# Mutating a nanobody against a Pseudomonas isomerase-domain protein

A glutamate sits on a strand of this target, a charged side chain among neighbors that are largely hydrophobic. That strand, the loop leading into it and a leucine-rich helix form the site. The target is a glucosamine/galactosamine-6-phosphate isomerase domain-containing protein from an unclassified Pseudomonas, and the binder is a nanobody.

Target sequence: MAKARFLGLYSAAANLEEAALQADSLLAELPGIDVLVLGMGDDGHTASLFPNSPNLAEALKVDGTRRCWPMLAPSVPHQRLSMSRALLASARNSLLSISGQSKLTTLSAALAGDAVAEMPIRAFLQTPLEIYWCP

Starting nanobody: QVQLVETGGGLVQPGGSLRLSCTASGFTFSLYFMTWYRQAPGKQRELVAVISSRSSFTNYTDSVRGRFTISRDNTKNMVYLQMNSLKPEDTAVYYCNVGRNGSWGQGTQVTVSS

Folding the sequences together gives this model.
């Protein structure tokens, strides 16, 4: 019986850039994503695709080949890694799991506009997305 | 594939009321937030209202808050927009959607004119 493997993106690399490249190589070896479960921040970020991160434009490329990018979060820990939009969007089934009233306000704001870099969750709202919300 | 059919538009005098309906198919309706958008001539499509999958959350653009009510019936795969106290500024083609999906229906015309 195959046991489930639990793989974190972060590694014991010398710096964040090296950790991202190691994660990218690891992700390249995985089969396709069957199920993607996303969260969302109050700023509309998802995964670690944060607004105003220096690498965000590259990470949001629809046809990008790189699978993991260093990101800069506004909260601790500021150094993050994120899977790219292209990788995440390739999932066969996607759902958004969010909780609390503030997230419903954020979701409504995301639905009101189209600029993906301002609220990265918008990249996943442009196709049908199952959304689970609890108080 | 997602299919959305809007009905219930028409010509109405200022202060009047209309109820729009949207029939949805091609997806599991009860799992998704539904939205209404509108587009006036020469303007961009704008969000009007949103309703959560179980109707526990609704929101409205400021210009319609208190006058419009979004609702849904998950047993019939339908979403509704009750529009009261209509103003000439509400004249537009109205569209329902699954969030902000790229698949739009034909919409239904609402015209508020004296």
């Amino acid at each position: 019986m195959a046991k489930a493997r639990f793989l974190g993106l972060y590694s014991a690399a010398a710096n964040l850039e090296e950790a991202a490249l190691q994660a990218d190589s690891l992700l390249a070896e995985l089969p396709g994503i069957d199920v993607l479960v996303l969260g969302m921040g109050d700023d509309g970020h998802t995964a670690s695709l944060f607004p105003n991160s220096p690498n965000l434009a590259e990470a949001l490329k629809v046809d990008g080949t790189r699978r993991c990018w260093p990101m800069l979060a506004p909260s601790v820990p500021h150094q993050r890694l994120s899977m790219s939009r292209a990788l995440l969007a390739s999932a066969r089934n996607s759902l958004l799991s969010i909780s609390g009233q503030s997230k419903l306000t954020t979701l409504s704001a995301a639905l009101a506009g189209d600029a993906v870099a301002e609220m990265p969750i918008r990249a996943f709202l442009q196709t049908p997305l199952e959304i689970y919300w609890c108080p | 594939q997602v299919q959305l059919v809007e009905t219930g538009g028409g010509l109405v005098q200022p202060g009047g009321s209309l109820r729009l309906s949207c029939t949805a198919s091609g997806f599991t309706f009860s799992l998704y937030f539904m939205t209404w958008y509108r587009q006036a001539p020469g303007k961009q499509r704008e969000l009007v209202a949103v309703i959560s999958s179980r109707s526990s959350f609704t929101n409205y653009t400021d210009s319609v808050r208190g006058r419009f009510t979004i609702s849904r019936d998950n047993t019939k795969n339908m979403v509704y927009l009750q529009m009261n106290s209509l103003k000439p500024e509400d004249t537009a083609v109205y569209y329902c959607n699954v969030g902000r999906n790229g698949s739009w229906g034909q919409g239904t015309q609402v015209t508020v004119s004296s």

All structures and outcomes here are computed, and none has been checked by experiment. Residues are numbered sequentially along each chain, without an antibody numbering scheme. Every mutation is in the nanobody, and each mutant is compared with the parent, the best design so far.

## L31P and G102L

What happens with L31P in CDR1 and G102L in CDR3? The mutant scores far below the parent. In the parent, L31 rests against target E130 and G102 just grazes target Q126. The mutant has no reliable modeled placement, so its contacts are unknown. Proline removes a backbone NH and leucine restricts a flexible glycine position, so either could disturb its loop.

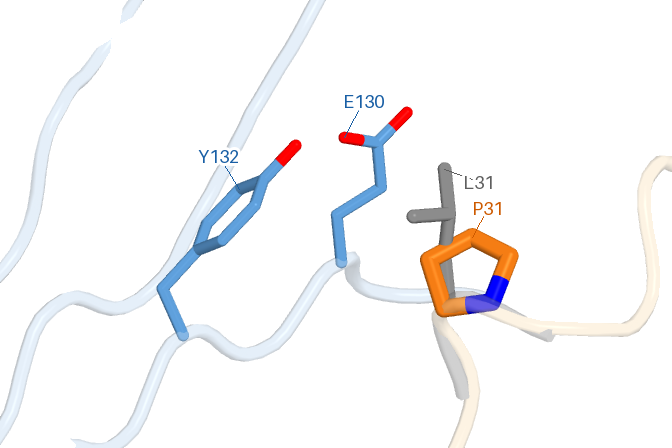
L31P, laid onto the parent's pose near target E130 and Y132, with the old side chain gray, the new one orange and target residues blue. Dashes in these pictures mark polar contacts in a single prediction; only those that persist from model to model count as bonds in the text.

## G99I

How does isoleucine fare at CDR3 position 99? G99I is expected to hurt badly. The glycine only brushes target L111, and a larger hydrophobic group might seem a natural partner, yet no dependable pose emerges. There may be no room for a side chain, or the loop may need glycine's backbone freedom.

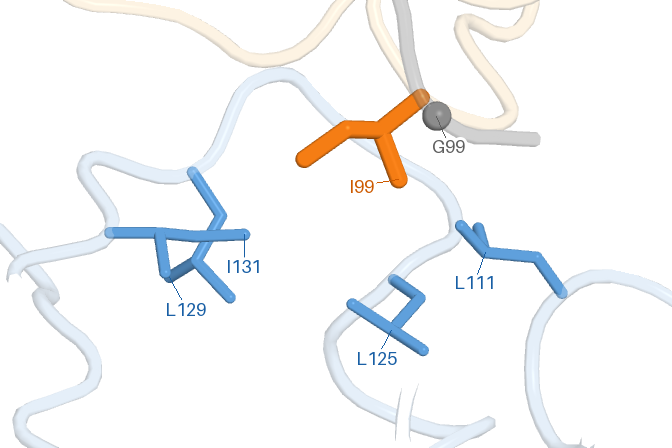
G99I near target L111, L125, L129 and I131.

## R100F

What does an aromatic ring do at the next position? R100F underperforms in silico by a wide margin. The parent's R100 lies against target L111 and forms a salt bridge with target D114. Phenylalanine keeps hydrophobic bulk but gives up charge and flexibility, which may be why the model cannot place this mutant with confidence.

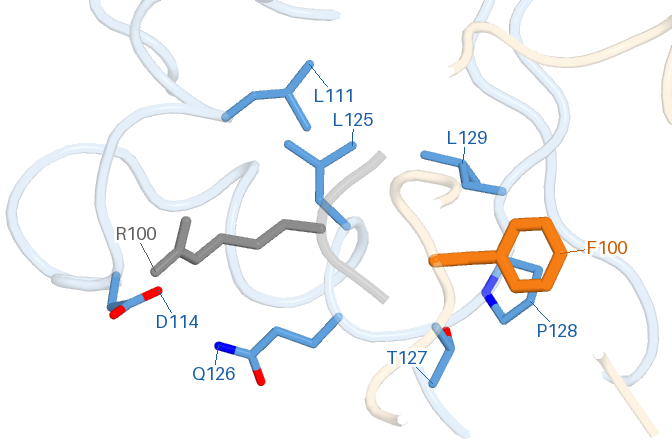
R100F, laid onto the parent's pose, with target L111, D114 and L125 to L129.

## Y32L and R100T

How do Y32L in CDR1 and R100T in CDR3 fare together? They score far below the parent. Y32 covers target P128, L129 and E130, a stretch that leucine would meet with less surface, while threonine is short and cannot form the salt bridge to target D114. The pose is uncertain, and the two effects cannot be separated.

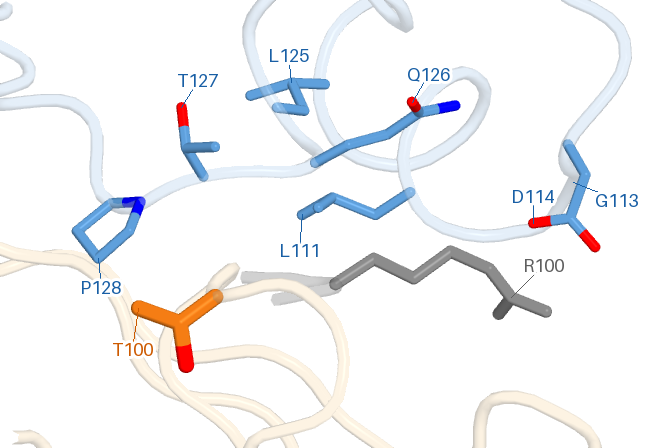
R100T, laid onto the parent's pose, with target L111, G113, D114 and L125 to P128.

## F57R and R100V

What if CDR2 gains an arginine through F57R while CDR3 loses one through R100V? The pair is expected to hurt severely. F57 lies on target L104, a hydrophobic partner for which a charged group seems ill suited, and valine has neither the reach nor the charge of R100. No credible complex shows which matters more.

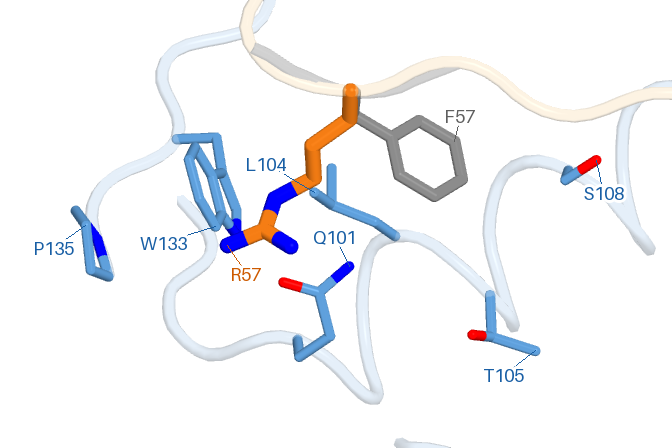
F57R, laid onto the parent's pose, with target Q101, L104, T105, S108, W133 and P135.

## Y32R and R100Q

And if the arginine moves to CDR1, with Y32R and R100Q? This mutant greatly underperforms in silico. Arginine at 32 could in principle pair with target E130, but it replaces the ring lying on target P128. Glutamine at 100 can hydrogen-bond but has no charge to offer target D114. The model finds no convincing arrangement for the pair.

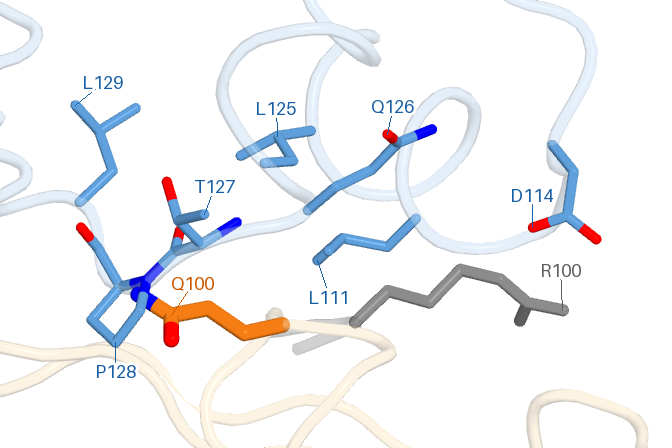
R100Q, laid onto the parent's pose, with target L111, D114 and L125 to L129.

## F33Y and F57V

What comes of changing two phenylalanines, with F33Y and F57V? The result scores well below the parent, a large drop. CDR1's F33 nestles among target L104, L107 and I131, where an added hydroxyl might be buried without a partner. Valine at 57 would offer less surface to target L104. With no trustworthy pose, both explanations remain guesses.

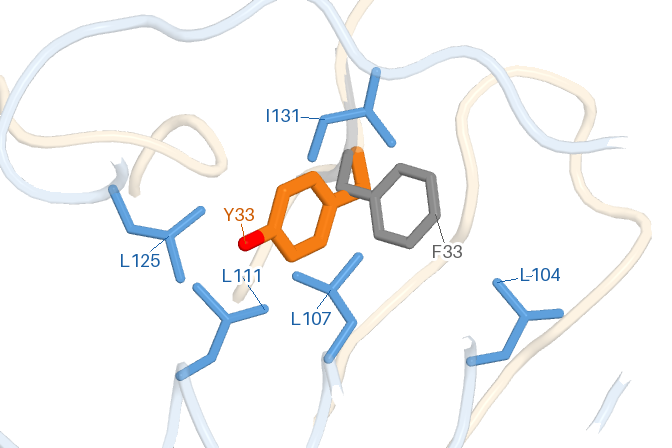
F33Y, laid onto the parent's pose, with target L104, L107, L111, L125 and I131.

## G99P and R100L

How does CDR3 respond to G99P with R100L? The combination is expected to hurt greatly. Both original residues touch target L111, the glycine only faintly. Proline could stiffen the loop into another shape, and leucine cannot replace the salt bridge to target D114. The nanobody's placement becomes unreliable.

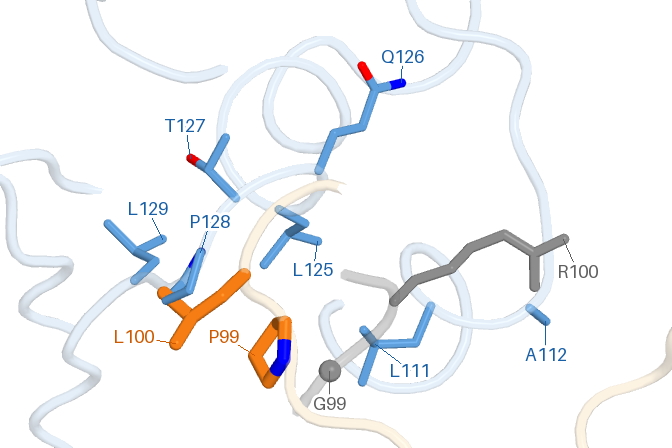
R100L and G99P, laid onto the parent's pose, with target L111, A112 and L125 to L129.

## Y32H and G99P

What about Y32H with G99P, leaving R100 in place? The mutant scores far below the parent and has no well-defined pose. Histidine offers a smaller, more polar ring to target P128 through E130. Every mutant replacing G99 has fared poorly, which suggests a need for glycine beside target L111, though only G99I tests that alone.

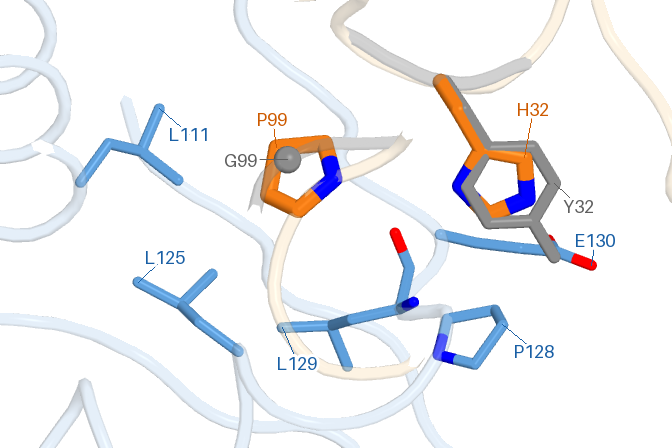
Y32H and G99P, laid onto the parent's pose, with target L111, L125, P128, L129 and E130.

## F57Y

What difference does one hydroxyl make in CDR2? F57Y underperforms sharply in silico. Tyrosine retains the ring that meets target L104, yet the modeled complex is no longer dependable. The hydroxyl may be hard to accommodate, but the parent's contacts do not explain so large an effect.

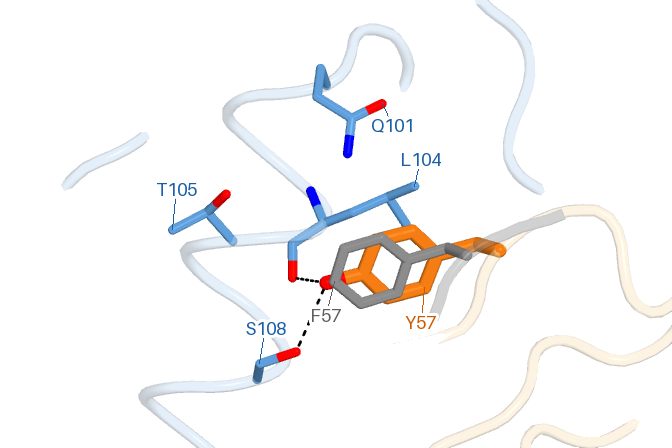
F57Y near target Q101, L104, T105 and S108.

## Y32R and N59D

How does Y32R do when paired with N59D in CDR2? The pair is expected to hurt substantially, and no secure pose is found. The ring over target P128 is again gone. N59 hydrogen-bonds to target S108, and aspartate could still accept such a bond, but it cannot donate one and adds a negative charge. Either mutation could be responsible.

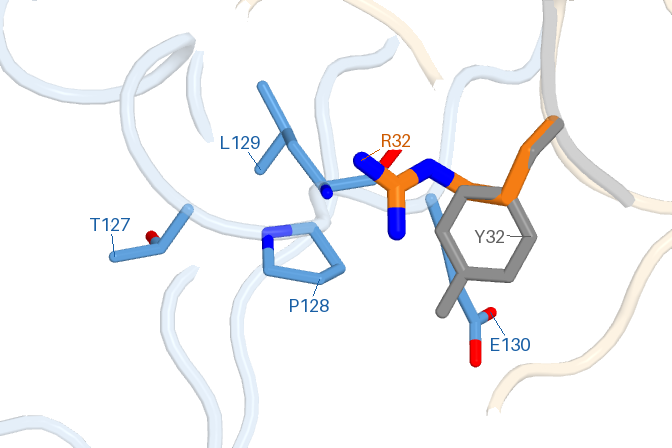
Y32R, laid onto the parent's pose, with target T127, P128, L129 and E130.

## Y32L and R100M

What happens when Y32L accompanies R100M? This mutant scores far below the parent. Methionine is long and flexible enough that it might lie along target L111 as arginine does, but it is uncharged, and leucine again removes the ring from target P128. The placement is too uncertain to apportion the loss.

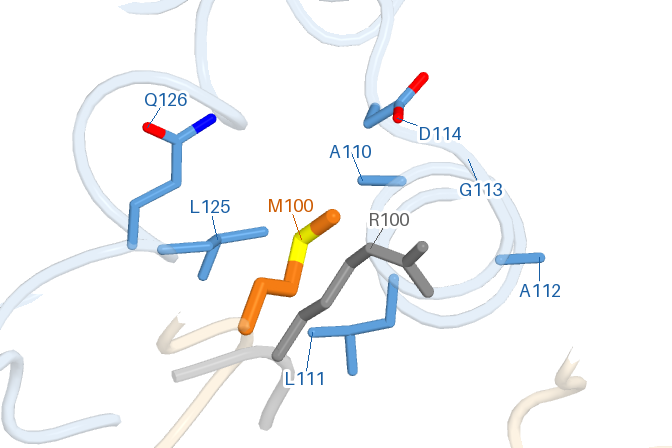
R100M near target A110 to D114, L125 and Q126.

## F57L

How does leucine compare with phenylalanine at 57? F57L underperforms heavily in silico, with no believable pose. Leucine is chemically a fair match for target L104, so hydrophobicity alone seems insufficient. Together with F57Y, this suggests a preference for a flat, wholly nonpolar ring.

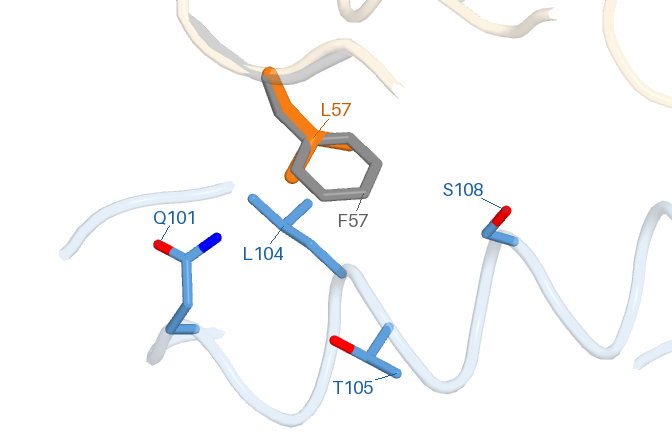
F57L, laid onto the parent's pose, with target Q101, L104, T105 and S108.

## R100K and N101S

What do R100K and N101S do to CDR3? The mutant scores above the parent and replaces it, so both mutations carry forward. K100 keeps the salt bridge to target D114 and hydrogen-bonds to the backbone of target G113, in place of arginine's packing on L111. N101 lay against target P128, and the smaller S101 meets both T127 and P128. Retaining the charge while fitting closer to that loop may explain the gain, but neither mutation can take the credit alone.

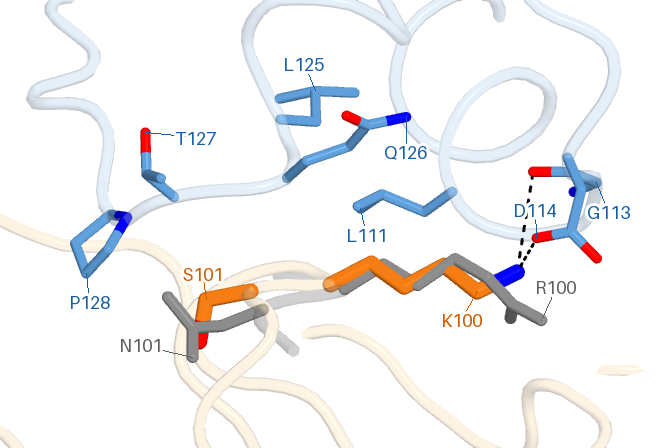
R100K and N101S with target L111, G113, D114 and L125 to P128.

## S56N

What does an amide do at CDR2 position 56? S56N scores about level with the parent, which is kept. Serine just brushes target W133, and asparagine makes similarly faint contact with target I131 and Y132. Trading one glancing contact for another plausibly changes little.

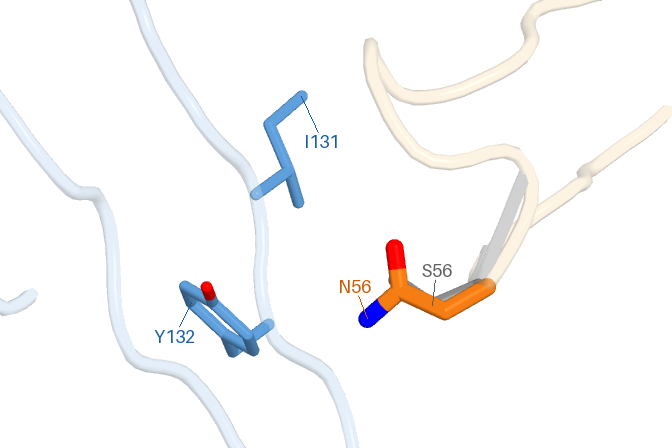
S56N beside target I131 and Y132, with the old binder laid onto the new pose.

## F33L and S56T

How do F33L in CDR1 and S56T in CDR2 fare? Together they outperform the parent in silico, and both carry forward. F33 touched target L104, L107 and I131, whereas L33 keeps I131 and meets target L125. Where S56 scarcely reached the target, T56 hydrogen-bonds to the side chain of target E130 and the backbone of I131.

Other contacts shift too. Nanobody L31 gains packing on target P128 and a backbone-to-backbone hydrogen bond with target L129, and nanobody Y32 reaches target T127, while K100 loses its bond to target G113. The smaller leucine may let CDR1 settle closer, and threonine's branch may orient its hydroxyl, but their contributions are not separated.

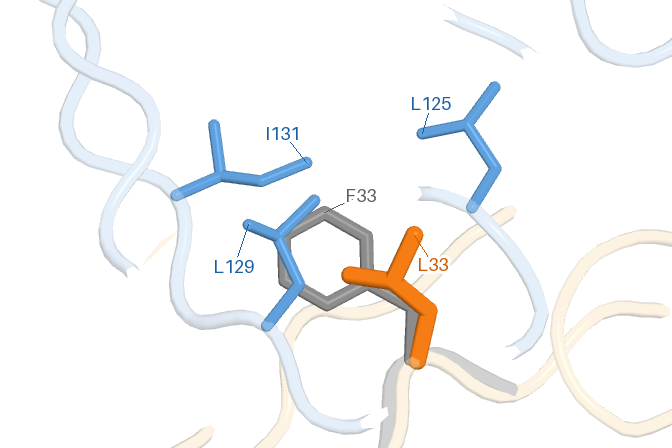
F33L with target L125, L129 and I131, with the old binder laid onto the new pose.

## S53R

What does a positive charge do at CDR2 position 53? S53R is expected to hurt, so the parent stays. S53 hydrogen-bonds to target E130 through both its backbone and its side chain. Arginine instead packs against E130 and forms a salt bridge, but nanobody S52 and R54 lose their hydrogen bonds to that glutamate, and L33 loses touch with target L125. The new ion pair apparently does not repay the loss of a close-fitting network.

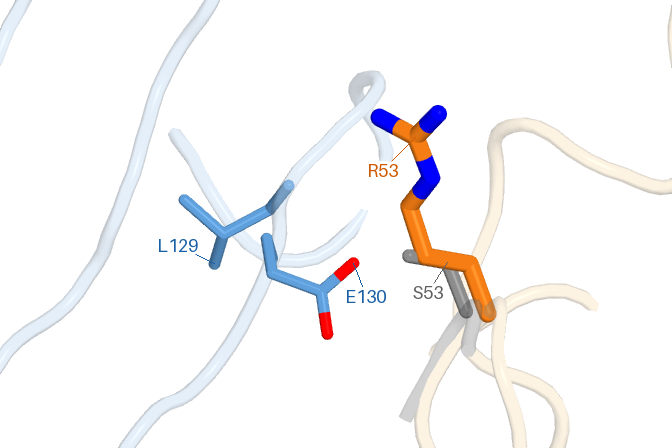
S53R beside target L129 and E130.

## K100R

What happens when K100R restores the original arginine? The mutant scores above the parent and is carried forward. K100 lay on target L111 and formed a salt bridge with D114. R100 packs on target L111 and G113 and hydrogen-bonds to the backbone of A112, with no salt bridge. Its broad guanidinium group may fit the end of the helix better. This also hints that N101S drove the earlier gain, although the surrounding interface has since changed.

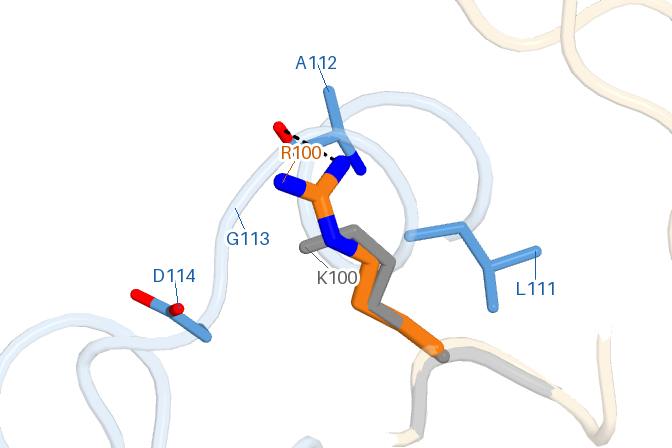
K100R with target L111, A112, G113 and D114.

## What this target wants from a binder

The best design carries F33L, S56T and N101S, with arginine back at 100. It scores far above the starting nanobody, and its interface is predicted with confidence.

Final nanobody: QVQLVETGGGLVQPGGSLRLSCTASGFTFSLYLMTWYRQAPGKQRELVAVISSRSTFTNYTDSVRGRFTISRDNTKNMVYLQMNSLKPEDTAVYYCNVGRSGSWGQGTQVTVSS

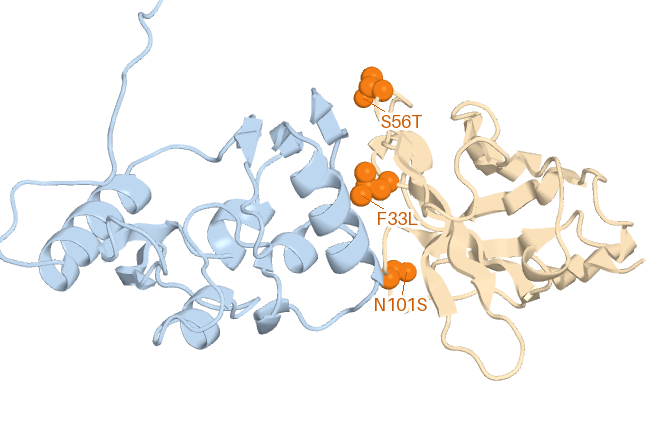
The whole final complex, with the target pale blue, the binder pale orange and side chains that differ from the start as orange spheres.

The predictions favor surrounding target E130 with hydrogen-bond donors from CDR2: the small hydroxyl side chains of S52, S53 and T56, and the backbone at 53 and 54. Arginine at 53 does less well, despite its complementary charge.

They also favor nonpolar cover for the target's hydrophobic patch. Nanobody F57 meets target L104, L107, I131 and W133, and L33 meets target L125, L129 and I131. Nanobody T35, L47 and V50 gather around target L111, whose backbone hydrogen-bonds to framework Y37. Along the target loop, nanobody L31 pairs backbones with L129 and Y32 covers Q126 to P128, though neither position was mutated alone.

In CDR3, the models prefer glycine at 99, a long, positive side chain at 100 and possibly serine at 101. Arginine's final advantage at 100 appears to come from packing and a backbone hydrogen bond, since the salt bridge to target D114 is absent. The changes to avoid, by these predictions, are replacing G99 or F57, removing the charge at 100, and crowding the hydrogen bonds around target E130.